# Shaping a nanobody to a turtle C-type lectin

The target is a C-type lectin domain-containing protein from Pelodiscus sinensis, possibly just one domain of it: MCSPPGLPAACCPDDWIKIQRECFYFSKAQGDWTNGQNSCSSLNASLAWIDSPEVLGSLLPYPGKLDHWIGLRKDTVGVWRWVNGTEFDHRFQIQGGAYCVYLDKEVKVISSSCSTERKWICSKL

The starting binder is a nanobody: QVQLVESGGALVQPGGSLRLSCAASGFTISTSTVRWYRQAPGKEREWVAGMIKRYNVASYEDSVKGRFTISRDDARNTVYLQMNSLKPEDTAVYYCNVHGSSEYWGQGTQVTVSS

Structure prediction before any mutation:
């Protein structure tokens, strides 16, 4: 299940999926962006950090009939920033003119009001 | 009316190659996220590959990585699945799927890999 001895590798908890070096969890509950972040924190994770467009592609097989919050939003100075503090490098386009970011069922990256109720995705290393 | 039609399924020997096509009519596939699935007899349908055009990214199920390649021809409104180094476990009905305002599936095309 895990890697051989002597080479550390992440094992994901049950119901989490491994993509590259991270584990991802799709919530069963809905809430606003902050509810999602608090929920992920309670699982020792954060709202999902999408390291590259390849990670977006890897999310395609999972149930996505509903929109899911991810850990990207516009900060108080107008900069897109991941919850881990990393500035977004614009490797993919964010659609919309609002402040909190979600993935739709086609895995489009879209901003909307942070108060909208959606499912969310958590991630952790 | 909106329609997806798969084609290209055939009987091939292990190690052979096939190219499947998924042609769309009634909508433009070039802006849609496209997925390929397969279903072997007595098994659940499983995801094989997908492509998100807007981010120029494709992704593959582990057992087909390096062997299968998804591509598109926007002028023909068609997506392809190139399948190389085919194995008996690749035997299945292959379906393309588009999920936009509604979910659309094709009828499937049979791929059989047998020695």
């Amino acid at each position: 299940m895990c890697s051989p001895p002597g080479l550390p590798a992440a094992c994901c908890p049950d119901d989490w999926i491994k993509i590259q070096r991270e584990c991802f969890y799709f919530s069963k509950a809905q809430g606003d962006w902050t509810n999602g972040q608090n929920s992920c924190s309670s699982l020792n994770a954060s709202l999902a950090w999408i390291d590259s467009p390849e990670v977006l592609g890897s999310l395609l097989p999972y149930p996505g009939k509903l929109d899911h919050w991810i850990g990207l939003r516009k900060d108080t100075v107008g900069v897109w920033r991941w919850v881990n503090g990393t500035e977004f490098d614009h490797r993919f386009q964010i659609q919309g003119g609002a402040y909190c970011v979600y993935l739709d069922k086609e895995v489009k990256v879209i901003s909307s009001s942070c108060s909208t109720e959606r499912k969310w995705i958590c991630s952790k290393l | 009316q909106v329609q997806l039609v798969e084609s290209g399924g055939a009987l091939v020997q292990p190690g052979g190659s096939l190219r499947l096509s998924c042609a769309a009519s009634g909508f433009t596939i070039s802006t849609s996220t496209v997925r390929w699935y397969r279903q072997a007899p007595g098994k659940e349908r499983e995801w094989v590959a997908g492509m998100i055009k807007r981010y120029n990214v494709a992704s593959y199920e582990d057992s087909v990585k390096g062997r299968f390649t998804i591509s598109r021809d926007d002028a023909r409104n068609t997506v392809y699945l190139q399948m190389n180094s085919l194995k008996p476990e690749d035997t299945a009905v292959y379906y393309c799927n588009v999920h936009g305002s509604s979910e659309y599936w094709g009828q499937g095309t049979q791929v059989t890999v047998s020695s």

The site on the target includes a helical patch (Pro53, Leu56, Gly57, Leu60) and a strand running from Val107 to Val109. Nearby loops supply Pro61, Pro63, Phe92, Gln93, Gln95, Lys105 and Glu106.

All structures and binding effects here are computed, and none has been measured. Residues are numbered sequentially along each chain, with no antibody numbering scheme. Each variant is compared with the parent sequence, the best design up to that point.

## CDR3 and the CDR2 loop

Q: The binder's Gly100, in CDR3, only grazes the target's Lys105 and Glu106. What does G100D do?

A: The substitution is predicted to be neutral, and the parent stays. Asp100 finds no lasting partner, and the binder's Ile52 loses contact with the target's Leu56. The added charge seems to have nothing to pair with.

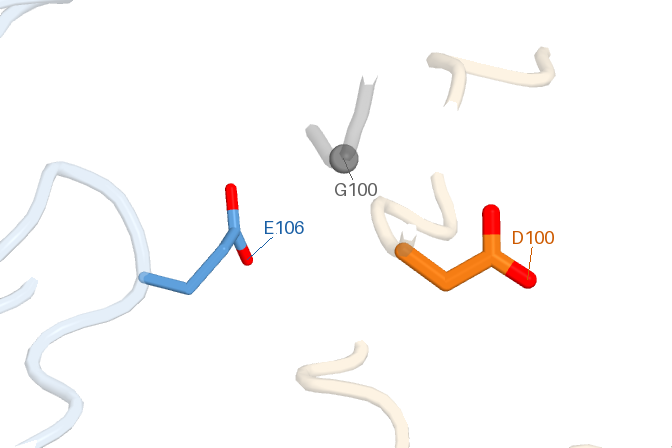
G100D near the target's Glu106, with the old side chain in gray, the new one in orange and target residues in blue. Throughout, dashed lines are the polar contacts of just the one model drawn; only those that persist from model to model count as bonds in the text.

Q: In CDR2, the binder's Ile52 rests against the target's Leu56, Leu60 and Val107. What happens with I52G?

A: Predicted affinity decreases sharply, so Ile52 stays. The model cannot place this variant reliably on the target. Removing the side chain probably leaves a gap among those nonpolar residues.

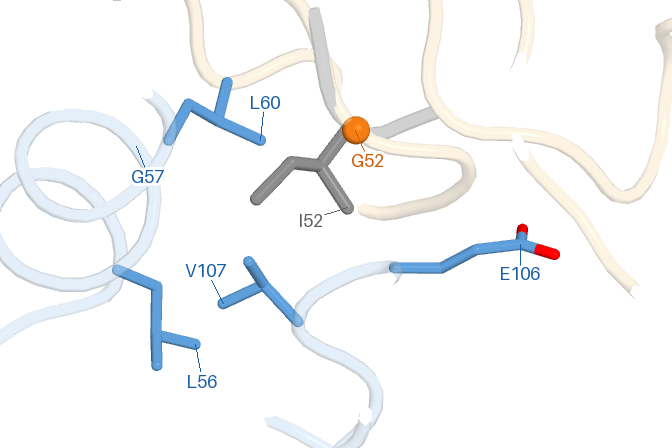
I52G, laid onto the parent's pose, with the target's Leu56, Gly57, Leu60, Glu106 and Val107.

Q: The binder's Arg54 forms a salt bridge with the target's Glu106 and also lies against its positively charged Lys108. How does R54G fare?

A: It is predicted to be tolerated, without displacing the parent. Gly54 makes no stable contact. Elsewhere, the binder's Arg35 settles against the target's Leu60, and its Ser59 hydrogen-bonds to the backbone of the target's Gly57. The salt bridge may be worth little overall because it comes with repulsion from Lys108.

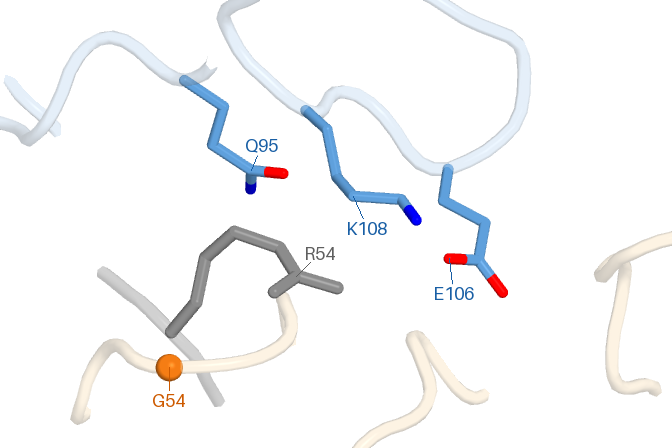
R54G with the target's Gln95, Glu106 and Lys108.

Q: What about I52M, which offers methionine to the target's Leu56, Leu60 and Val107 in place of isoleucine?

A: This variant is less likely to bind, by the model, and is dropped. Its placement on the target is uncertain. Methionine is nonpolar too, but its longer, flexible chain may fit the patch less well than compact isoleucine.

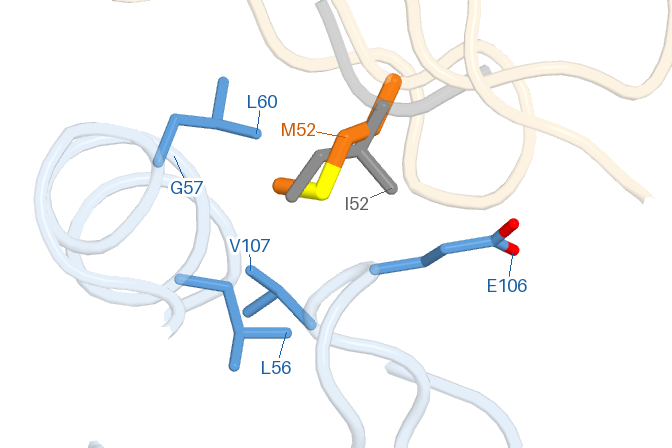
I52M with the target's Leu56, Gly57, Leu60, Glu106 and Val107.

Q: R54K keeps a positive charge where the binder's arginine meets the target's Glu106 and Lys108. What follows?

A: The modelled interface improves, and R54K joins the parent sequence. Lys54 gives up the salt bridge, hydrogen-bonds to the target's Gln93 and leans on its Gln95. Those uncharged polar partners may let it add contacts with less repulsion, whereas glycine offers no side chain to engage them.

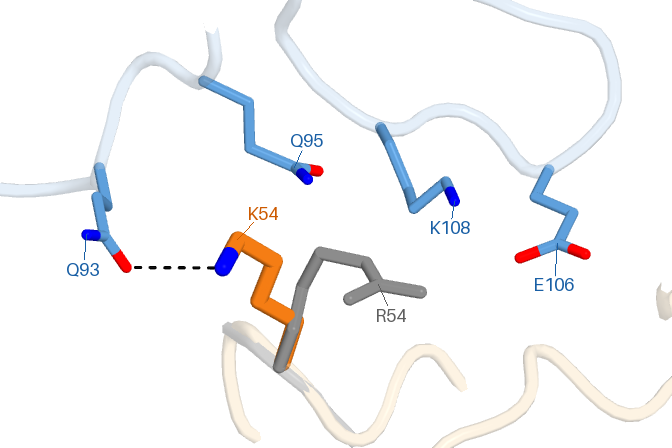
R54K with the target's Gln93, Gln95, Glu106 and Lys108.

Q: I52L exchanges the isoleucine touching the target's Leu56, Leu60 and Val107 for its isomer. What is the effect?

A: The exchange is predicted to be severely damaging and is not kept. No dependable binding arrangement emerges. Leucine has the same size but branches one carbon farther from the backbone. Taken with glycine and methionine, this suggests that the patch needs isoleucine's particular shape.

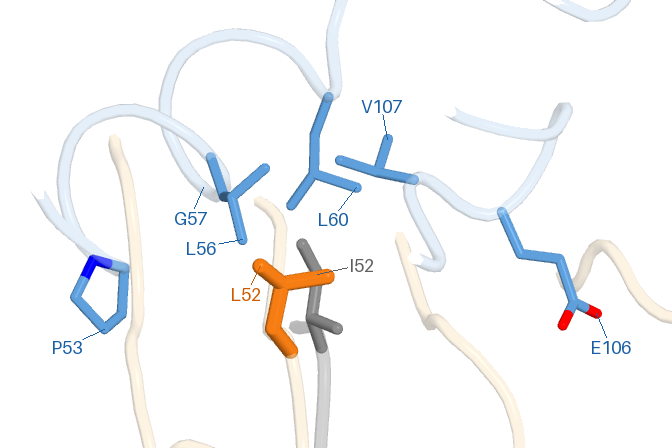
I52L with the target's Pro53, Leu56, Gly57, Leu60, Glu106 and Val107.

Q: Next door, the binder's Met51 merely brushes the target's Leu60. What comes of M51V?

A: Predicted affinity increases greatly, and Val51 is carried forward alongside Lys54. Valine touches Leu60 just as lightly, so the contacts do not explain the gain. One possibility is that this strand-favoring residue steadies the backbone leading into Ile52.

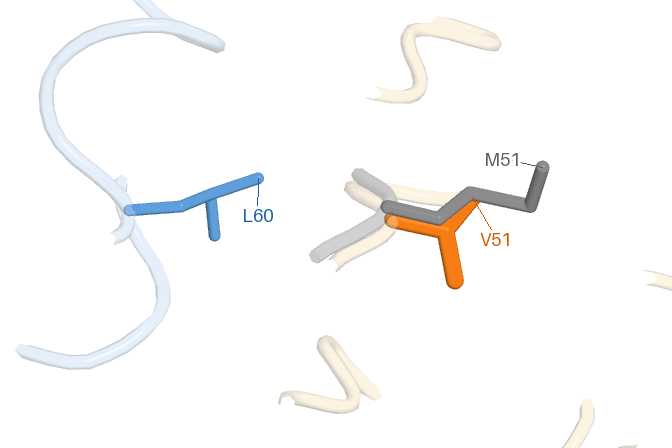
M51V with the target's Leu60.

## CDR1 and the neighbors of Ile52

Q: In CDR1, the binder's Ser32 makes only glancing contact with the target's Glu106. How does the model respond to S32T?

A: The modelled interface deteriorates, and serine is retained. Thr32 has the same faint contact with Glu106, which leaves the cost of its extra methyl group unexplained.

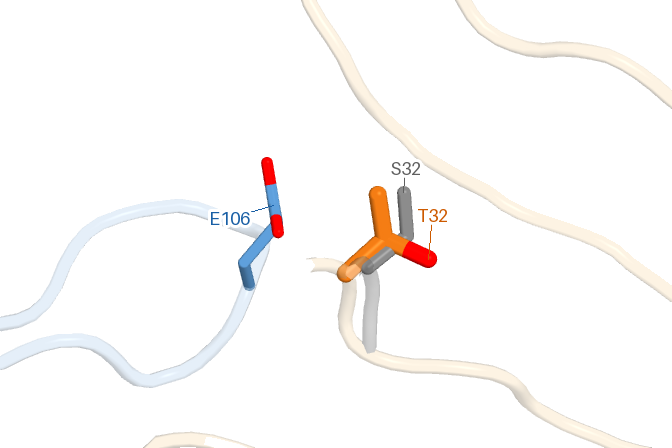
S32T with the target's Glu106.

Q: The binder's Thr31 has no consistent contact with the target. What does T31S bring?

A: It is predicted to be deleterious, so the parent is unchanged. Ser31 makes no consistent contact either, and the interface offers no clear reason for the loss. An effect on the shape of CDR1 is possible.

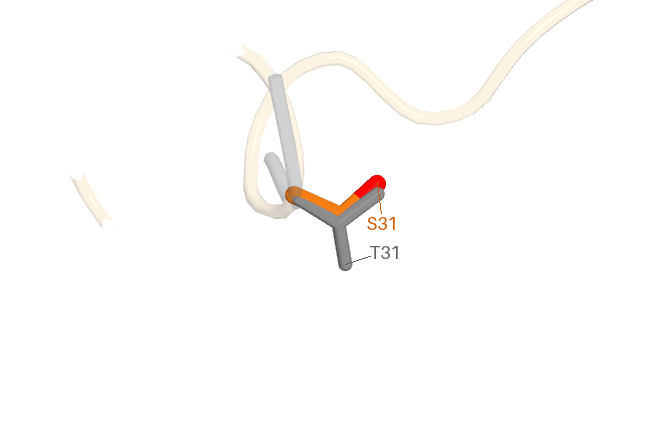
T31S, with no target residue close enough to be drawn.

Q: In CDR2, the binder's Lys53 also lacks a regular partner on the target. What happens with K53L?

A: The substitution is predicted to be beneficial, and the parent now carries M51V/K53L/R54K. Leu53 does not engage the target itself, but the binder's Thr31 gains a backbone hydrogen bond with the target's Lys108. The benefit may be indirect, through a small shift in how the loops sit.

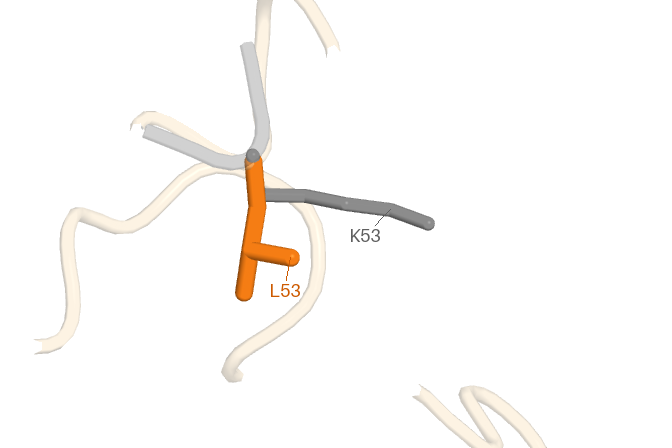
K53L, with no target residue near enough to be shown.

Q: The binder's Gly50 sits just within reach of the target's Leu60. What is the result of G50N?

A: By the model, this variant is far less likely to bind, and Gly50 stays. There is no trustworthy structure of the complex to inspect. Asparagine may be too bulky or too polar for the space beside Leu60.

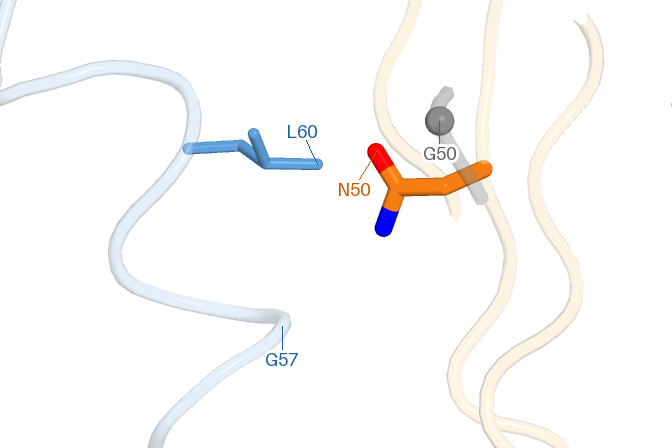
G50N with the target's Gly57 and Leu60.

Q: The binder's Thr33 nestles against the target's Glu106, hydrogen-bonding to it through both side chain and backbone. How does T33S compare?

A: Predicted affinity is essentially unchanged, and the parent keeps threonine. Ser33 still touches Glu106 and bonds to its backbone. The bond from the binder's own backbone is lost, as is the contact between the binder's Trp47 and the target's Leu60. The hydroxyl shared by serine and threonine probably does the essential work.

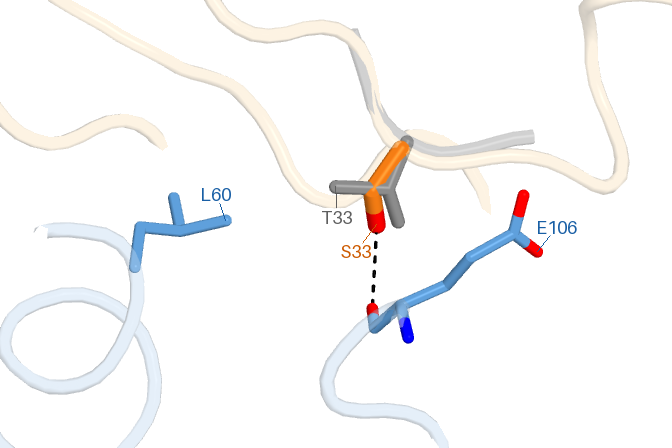
T33S with the target's Leu60 and Glu106.

## Contacts with the target's backbone

Q: In the current parent, Arg35 hydrogen-bonds to the backbone of the target's Leu60 and Lys105 and lies along its Leu60 and Pro63. What does R35I do?

A: The modelled interface deteriorates badly, and the variant is set aside. Ile35 holds no contact, and the binder's Tyr55 comes off the target's Lys108. The binder's Val57 and His99 newly touch the target's Glu54 and Glu106, respectively, without making up the loss. Isoleucine likely lacks both the reach and the hydrogen-bond donors needed here.

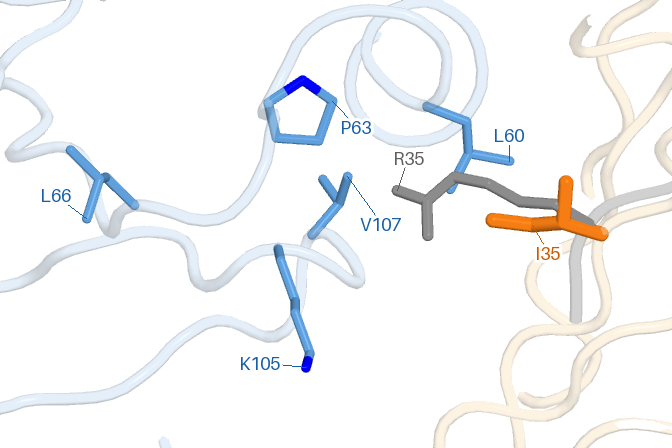
R35I with the target's Leu60, Pro63, Leu66, Lys105 and Val107.

Q: The binder's Tyr55 presses against the target's Leu56, Phe92, Lys108 and Val109, and hydrogen-bonds to the backbone of Gln93 and Val109. What follows from Y55S?

A: A large decrease in predicted affinity leaves Tyr55 in place. Ser55 keeps none of these contacts, and the binder's Lys54 loses the contact it has by now formed with the target's Lys108. Serine has a hydroxyl but is presumably too short to deliver it or to fill the ring's space.

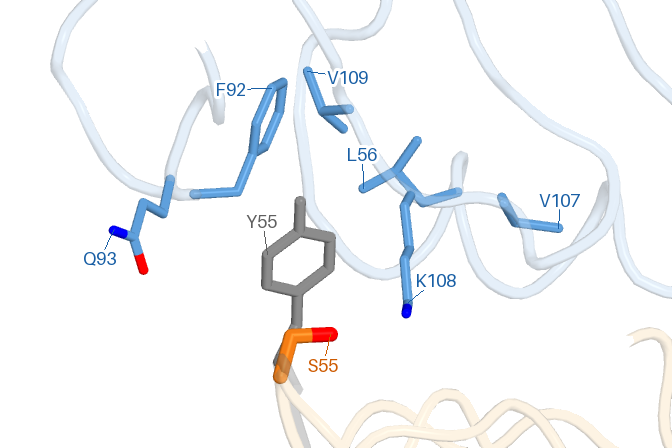
Y55S with the target's Leu56, Phe92, Gln93, Val107, Lys108 and Val109.

Q: Y55N puts an amide in place of that same ring, among the target's Leu56, Phe92, Lys108 and Val109. How does it fare?

A: It is predicted to be strongly deleterious and is not adopted. Asn55 keeps only the hydrogen bond to the backbone of the target's Gln93. The binder's Thr33 loses its backbone bond with the target's Glu106, and its Lys54 leaves the target's Lys108. A polar contact alone apparently cannot replace the ring's broad nonpolar surface.

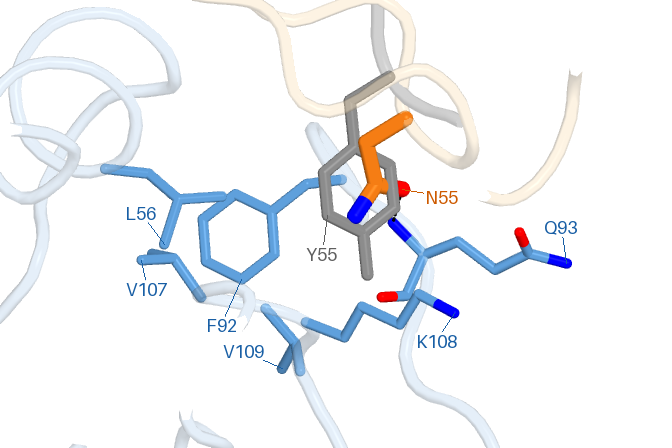
Y55N with the target's Leu56, Phe92, Gln93, Val107, Lys108 and Val109.

Q: The binder's Thr33 touches and hydrogen-bonds to the target's Glu106. What happens with T33A?

A: Predicted affinity decreases, so threonine remains. Ala33 still touches Glu106 but no longer hydrogen-bonds to it. The binder's Thr31, Lys54 and Tyr55 all let go of the target's Lys108, though Tyr55 picks up the target's Pro53. Since serine is tolerated, the missing hydroxyl is the likely cause.

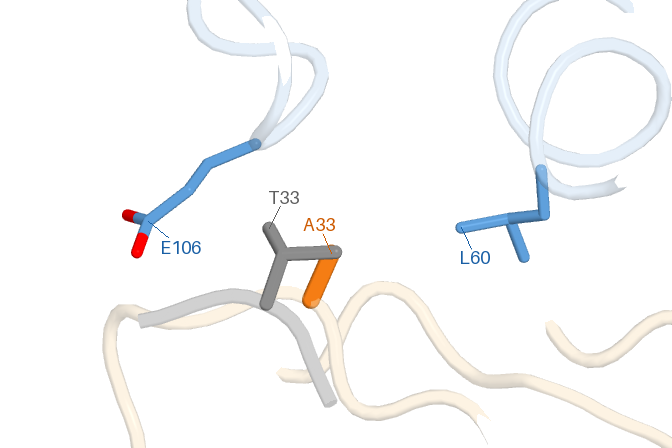
T33A with the target's Leu60 and Glu106.

## The whole interface

The best design carries M51V/K53L/R54K. Its interface is modelled with confidence, and it is predicted to be far more likely to bind than the starting nanobody.

Its sequence is: QVQLVESGGALVQPGGSLRLSCAASGFTISTSTVRWYRQAPGKEREWVAGVILKYNVASYEDSVKGRFTISRDDARNTVYLQMNSLKPEDTAVYYCNVHGSSEYWGQGTQVTVSS

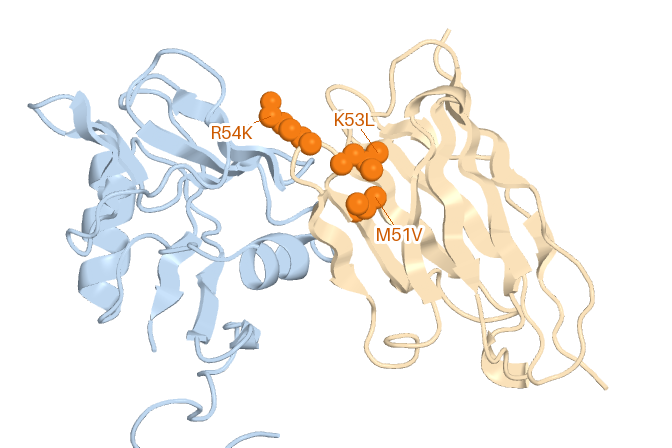
The final complex, with the target in pale blue, the binder in pale orange and the side chains that differ from the start as orange spheres.

The predictions favor a binder that covers the target's nonpolar patches with well-matched shapes and hydrogen-bonds to its backbone. That means isoleucine at binder position 52, against the target's Leu56, Leu60 and Val107, and tyrosine at 55, against its Phe92 and Val109. Position 35 calls for arginine's long reach, and position 33 for a small hydroxyl side chain facing the target's Glu106. The binder's Trp47, Val57, Ser59 and His99 also make contact but are untested.

Around this core, the model prefers lysine at binder position 54, near the target's Gln93 and Gln95, along with valine at 51 and leucine at 53, which have little or no direct contact. It disfavors even close nonpolar substitutes for Ile52, small polar replacements for Tyr55, isoleucine at 35, alanine at 33 and asparagine in place of Gly50. The binder's Thr31 and Ser32 are also best left alone, since even a serine–threonine swap at either is predicted to weaken binding.